Mutating a minibinder against Thoeris protein ThsB

The target was ThsB, a TIR-like domain-containing protein from Rhodobacterales, associated with Thoeris antiphage defense. The site combined helical surface with neighboring loops, mixing charged and nonpolar side chains.

Target sequence: MRRLFLSFQMEDKKQVDGVRLMKWNKNMDLEFYDESVRVAYKSTNADYIKRNIREKIRRCSATVCFLGGTTHQSEWVNWELQASREFGNDILLMGLANGPQRLKLPAAVADQTWWLWEPDRLAKFAE

Starting binder, 64 residues: EEEEIRKAIEYFNSLPIDEAADALEYFLEFFKASPPKDPKRRRFLIRLFLILKRALIRRKRREQ

Folding the sequences together gives this model.
């Protein structure tokens, strides 16, 4: 069982909460940074928040990015994916259920394959 | 299986009541859109949904 970091836009949080309730893996250990402490990417508080998020990503062996139509525009998601690659985490890119069938990827992972919503793939990735 | 339900209830109860309600609605939508292939997993998720829905109703009564 591996520890997963979840990267997503806060506007998609309610959908991700639904995914967490589904328990696609027996004991998915899910980590994400609380929206209430996130600030503008270039603010003076960003360095403190980034250090905390990097530590959480470092403690994970894998990262799942849930993709909505505007996720590619999120500087925070892109930064989290960059950090995930720096730490060598496996990365899964998956569209949200009933989300767009075509979408753009964050720049950090633009060269990678993404998948439409597929619960069994998510569960296998968490193993 | 019982441990998974307990952990799900703990997470569910950690959410504000309006967020819990939204998350449960999305749970149902995701299940309908892409049910797990394994019949045991499908039955488990249906049971879990019903447990969480009853818990939400009880929370709404207490918080009114």
């Amino acid at each position: 069982m591996r520890r997963l970091f979840l990267s997503f836009q806060m506007e998609d949080k309610k959908q991700v909460d639904g995914v967490r309730l589904m328990k696609w893996n027996k004991n998915m250990d899910l980590e994400f940074y609380d929206e209430s402490v996130r600030v503008a990417y270039k603010s003076t508080n960003a360095d403190y928040i980034k250090r905390n998020i990097r530590e959480k990503i470092r403690r994970c062996s894998a990262t799942v990015c849930f993709l909505g139509g505007t996720t590619h525009q999120s500087e925070w998601v892109n930064w989290e994916l960059q950090a995930s690659r720096e730490f060598g985490n496996d990365i899964l890119l998956m569209g949200l259920a009933n989300g767009p069938q075509r979408l753009k990827l964050p720049a950090a992972v633009a060269d990678q394959t993404w998948w439409l919503w597929e619960p069994d793939r998510l569960a296998k990735f968490a193993e | 299986e019982e441990e998974e339900i307990r952990k799900a209830i703990e997470y569910f109860n950690s959410l504000p009541i309006d967020e819990a309600a939204d998350a449960l609605e999305y749970f149902l939508e995701f299940f309908k859109a892409s049910p797990p292939k394994d019949p045991k997993r499908r039955r488990f998720l249906i049971r879990l949904f019903l447990i969480l829905k009853r818990a939400l109703i009880r929370r709404k009564r207490r918080e009114q």

All structures and binding outcomes here were computer predictions, not measurements. Each mutant was built on and compared with the incumbent, the best design up to that point. The starting binder had no reliable placement on the target.

The first mutation was F30→I, in binder helix 2, where the phenylalanine had no dependable contacts. The mutant was predicted to bind more tightly and became the incumbent. I30 nestled against target G18, V19, M22 and W117, suggesting that this largely nonpolar patch accommodated a compact side chain better than an aromatic ring.

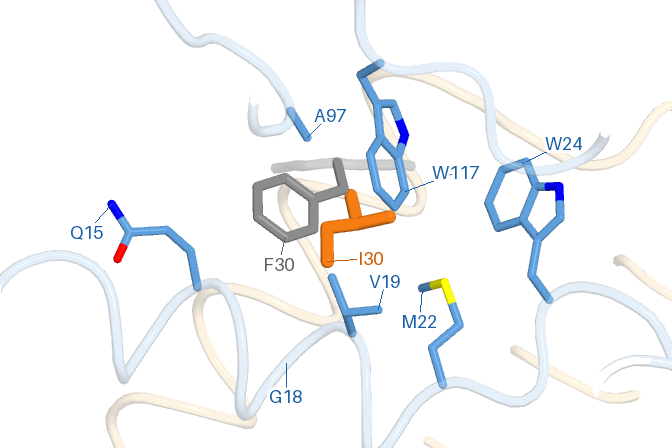
F30→I near target V19, M22 and W117, with the old side chain gray, the new one orange and target residues blue. Only one of the repeated predictions is pictured each time, with dashes for its possible hydrogen bonds; the text goes by what most predictions agree on, which may be fewer bonds.

Y26→N/I30→F replaced a binder tyrosine lying against target K14, Q15 and G18, along with the new isoleucine. Predicted binding was far weaker, and no convincing pose remained. Restoring F30 could have explained this alone, so the effect of N26 was unclear.

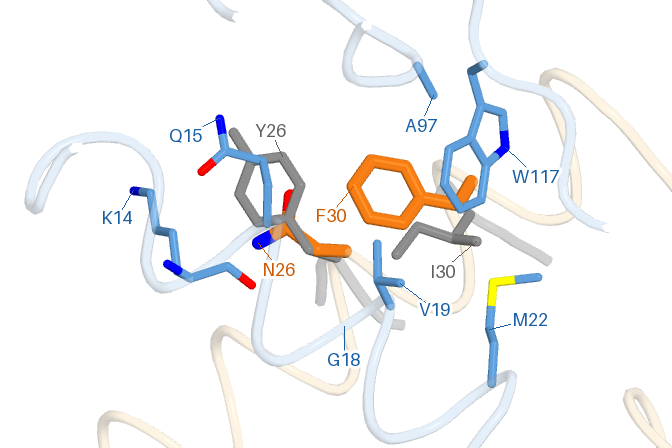
Y26→N/I30→F with target K14, Q15, G18, M22 and W117.

K7→R/I30→T paired a change in binder helix 1, where K7 had no consistent partner, with another at the V19/M22/W117 patch. This was expected to be a weaker binder. R7 only grazed target W24 and K26. T30 touched M22, A97 and W117 but not G18 or V19, and binder S34 lost its hydrogen bond to W117. Threonine may have covered less of the patch without a compensating bond.

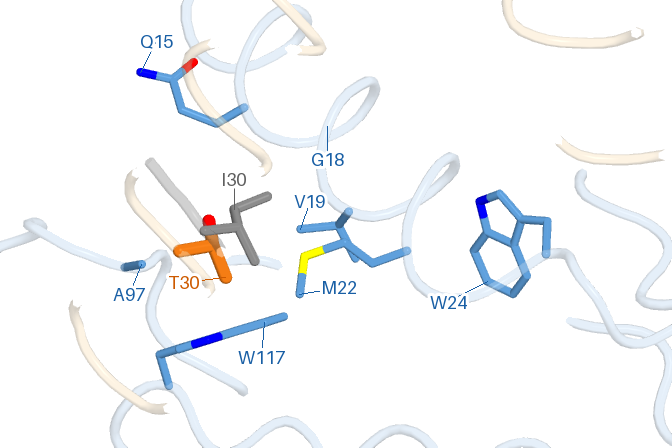
I30→T beside target G18, V19, M22, A97 and W117.

In binder helix 2, E19→R/F27→Y altered a glutamate that formed a salt bridge with target K13, close to D17, and a ring resting on L21 and M22. The pair was computed to be unfavorable, and the pose became uncertain. Arginine would have faced a like charge in K13, while tyrosine brought a hydroxyl to a greasy surface; either could have been responsible.

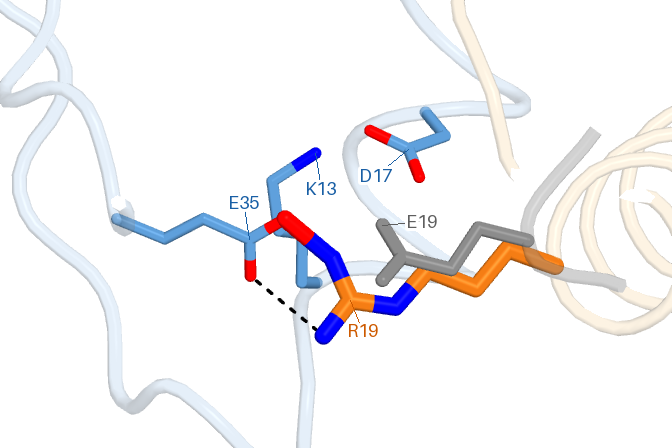
E19→R with target K13, D17 and E35.

F27→E/I30→V changed the two binder residues flanking target M22. The mutant was predicted to bind much more weakly and had no settled placement. A charge against L21 and M22 was probably costly, although the shorter valine may have contributed.

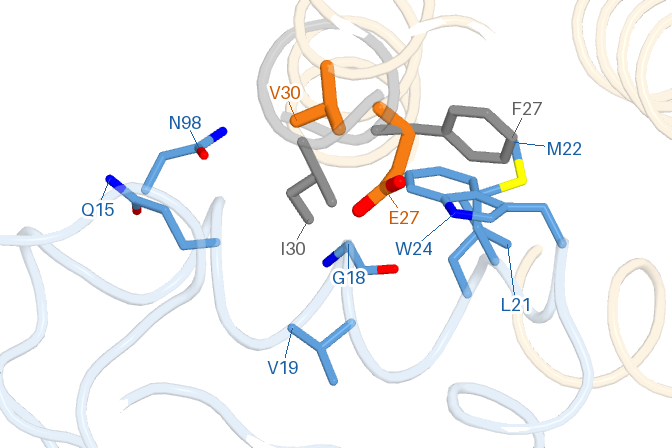
F27→E/I30→V around target V19, L21 and M22.

L45→R exchanged a leucine in binder helix 3 that leaned on target M22. A weaker binder was expected. The arginine lay against W24 instead, which apparently did not make up for the lost nonpolar contact with the methionine.

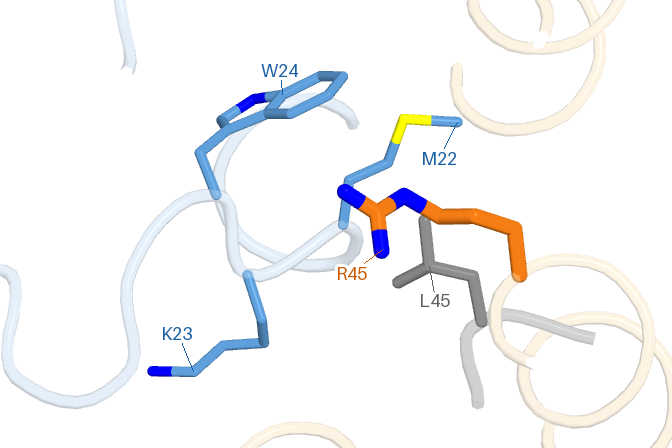
L45→R next to target M22, K23 and W24.

E4→Q/Y11→F lay in binder helix 1. E4 had touched target K23 and K26, while Y11 had rested on D17, R20 and L21 and hydrogen-bonded to D17. Tighter binding was predicted, and both mutations were carried forward. Q4 stayed against K26, and F11 kept the ring's packing without the hydrogen bond. That bond seemed dispensable, but the contacts did not explain the gain.

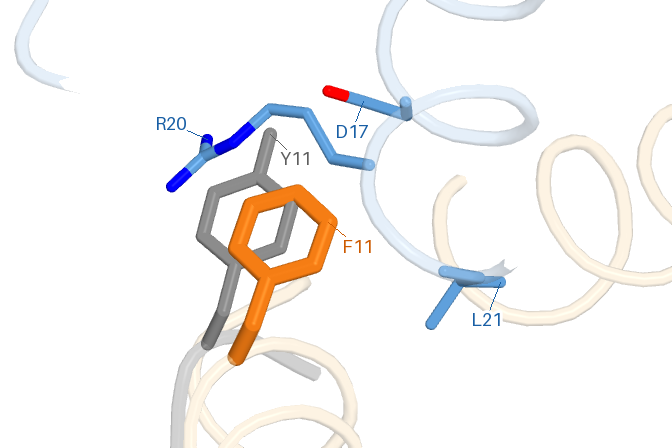
Y11→F against target D17, R20 and L21.

L45→G removed the binder side chain resting on target M22. This was computed to be strongly unfavorable. G45 merely brushed W24, and binder S34 lost its bond to W117, though Q4 and F44 gained contacts with K23. As with arginine, losing cover over M22 was a likely cost, and glycine may also have loosened the helix.

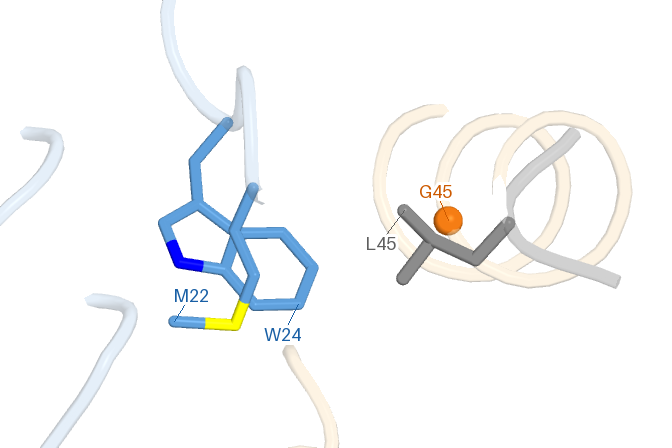
L45→G with target M22 and W24.

F27→D/F31→Y changed two rings in binder helix 2, both touching target M22 and the former also L21. The mutant was predicted to bind more weakly. D27 contacted G18 and M22, Y31 had no stable partner, and binder I30 shifted from V19, M22 and W117 to A97. The added polarity appeared to unsettle the nonpolar cluster.

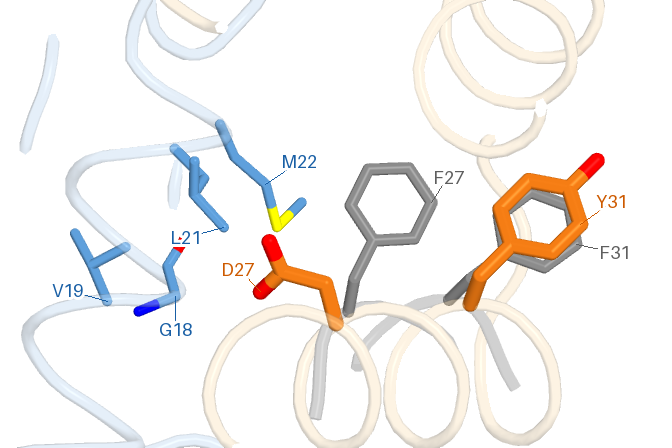
F27→D/F31→Y near target G18, V19, L21 and M22.

L52→M swapped a leucine in binder helix 3 that sat against target L21. Binding was expected to weaken. Methionine still reached L21, so the contacts offered no explanation; its flexible, unbranched chain may have fitted less snugly.

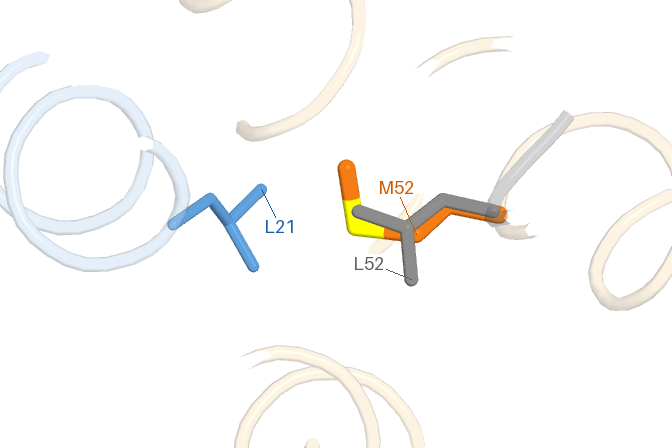
L52→M beside target L21.

F11→W enlarged the binder ring lying over target D17, R20 and L21. The prediction was for a much weaker binder. W11 touched the same residues, and binder Y26 gained contact with K14. No lost contact accounted for this, but the larger indole perhaps strained a space that had accepted both tyrosine and phenylalanine.

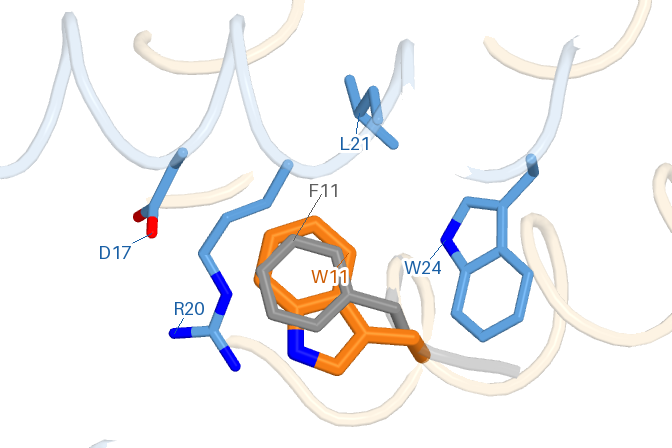
F11→W with target D17, R20, L21 and W24, the old binder overlaid on the new pose.

Next came I30→N/R41→I. Binder I30 had been touching target G18, V19, M22, W24 and W117, and R41, in helix 3, had hydrogen-bonded to the W24 backbone. The mutant was predicted to bind more tightly and took over as incumbent. N30 retained M22 and W117 and bonded to W117 through its own backbone, while I41 packed against W24. Binder K37 gained a backbone bond to D120, Q4 bonded to the K23 backbone and Y26 touched K14, whereas Y26 and S34 lost bonds to A97 and W117. The interface seemed to have resettled, and neither mutation could be credited alone.

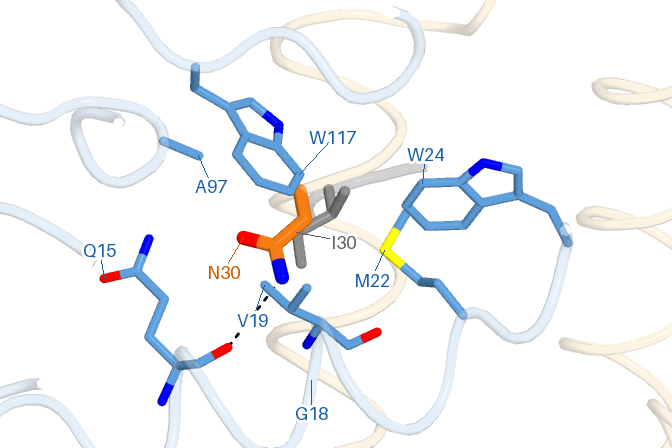
I30→N among target V19, M22, W24 and W117.

A8→S/E25→S/I41→Y involved all three binder helices. A8 had touched target K23, E25 had no regular contact, and I41 lay on W24. The combination was computed to be favorable and was kept. S8 skimmed L21 and K23, and S25 remained unengaged. Y41 packed against W24, P119 and A123 and hydrogen-bonded to the M22 backbone. Binder N30 gained a bond to Q15 and contact with A97, and the D38 backbone bonded to D120, while Q4 lost its K23 bond and L45 left W24. Tyrosine's reach and hydroxyl offered a plausible explanation, though it was not tested separately.

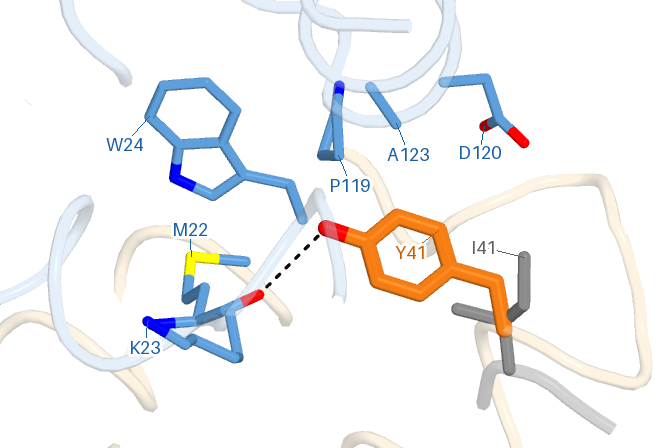
I41→Y with target M22, W24, P119 and A123.

In Q4→F/E19→D/A23→Q, the original binder residues had respectively touched target K23, N25 and K26, paired with K13, and sat against D17. A far weaker binder was expected, with no trustworthy pose. Aspartate may have been too short for the salt bridge, or the bulkier residues may have crowded their neighbors.

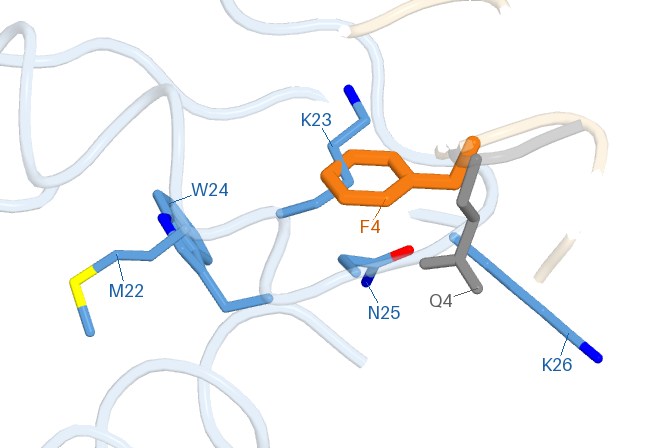
Q4→F near target K23, N25 and K26, the mutant overlaid on the earlier design's pose.

Y26→G/S34→G stripped the binder of a tyrosine against target K14 and Q15 and a loop serine against W117. Predicted binding weakened. G26 kept only faint contact with K14, Q15 and G18, and G34 with W117 and P119, although binder N30 gained a bond to the Q15 backbone. Lost packing and added flexibility were both likely costs.

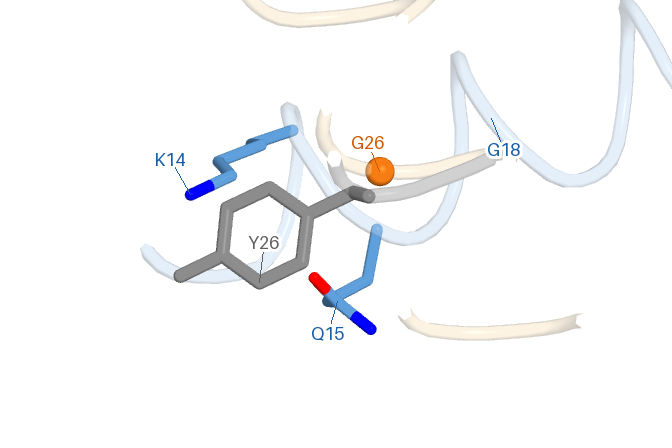
Y26→G alongside target K14, Q15 and G18.

L52→I moved the branch point of the binder side chain facing target L21. Predicted binding was essentially unchanged, and the incumbent stayed. I52 held the contact, while binder F12 lost its own with L21. Either branched isomer seemed to suit this spot better than methionine.

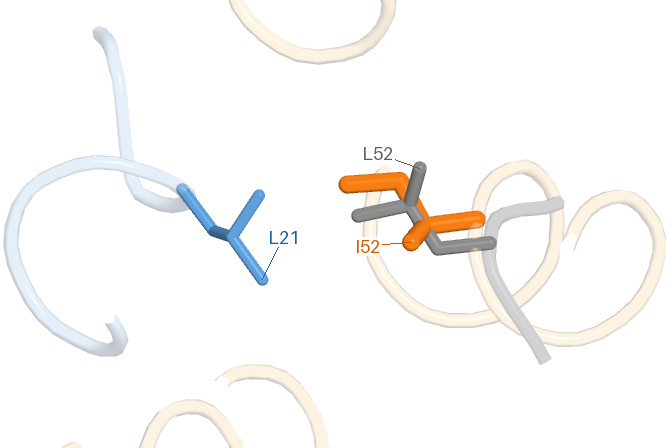
L52→I against target L21.

N30→K/K37→S replaced a binder asparagine that bonded to target Q15 and W117 and touched M22 and A97, plus a loop lysine whose backbone bonded to D120. This was computed to be unfavorable. K30 kept the Q15 and W117 bonds and added others to N98 and the L96 backbone, and S37 added a side-chain bond to D120. However, binder D38 lost its D120 bond and Y41 left A123. The new bonds may not have repaid those losses or the cost of partly burying a charge.

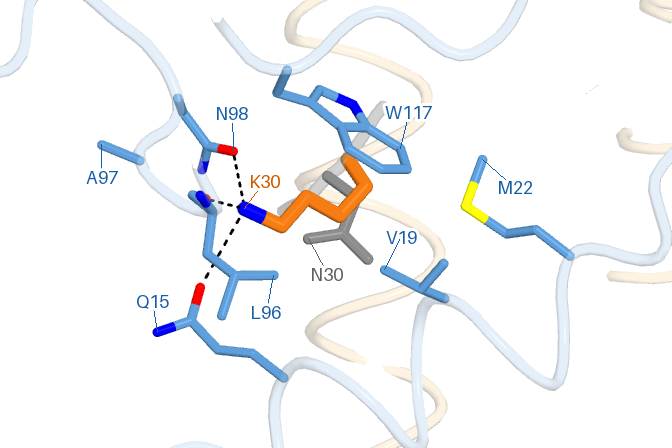
N30→K with target Q15, M22, L96, N98 and W117.

The best design was therefore the incumbent produced by A8→S/E25→S/I41→Y. It differed from the start by E4→Q/A8→S/Y11→F/E25→S/F30→N/R41→Y, had a confidently modelled interface, and was predicted to bind far more tightly.

Final binder: EEEQIRKSIEFFNSLPIDEAADALSYFLENFKASPPKDPKYRRFLIRLFLILKRALIRRKRREQ

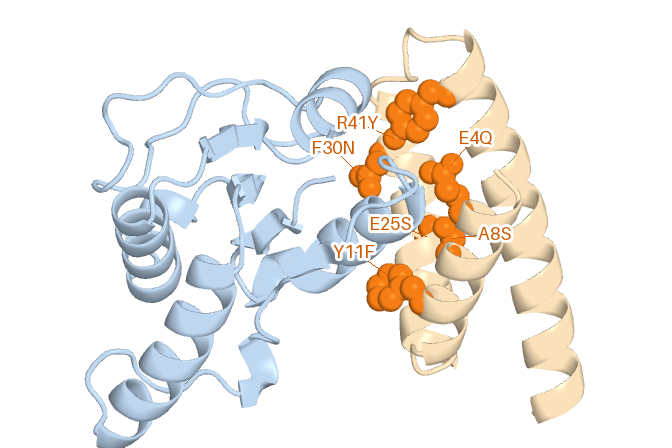
The final complex, with the target pale blue, the binder pale orange and side chains that differ from the start as orange spheres.

Overall, the predictions favored nonpolar cover over target L21 and M22, supplied by binder F11, F12, F27, L45 and a leucine or isoleucine at 52. Binder position 30, facing M22 and W117, did best with a medium-sized, uncharged side chain: isoleucine, or asparagine alongside changes at 41. There, the best design used tyrosine to span target W24, P119 and A123 and bond to the M22 backbone. Around this core, the favored arrangement kept binder E19 paired with target K13, D22 with K14, Y26 against K14 and Q15, and the backbone of loop residues 37 and 38 bonded to D120.

The predictions argued most directly against tryptophan at binder position 11, phenylalanine at 30, glycine or arginine at 45, and methionine at 52. Acidic residues at 27, changes to E19 and loss of the Y26 ring also looked unfavorable, though these were only seen in combination with other mutations.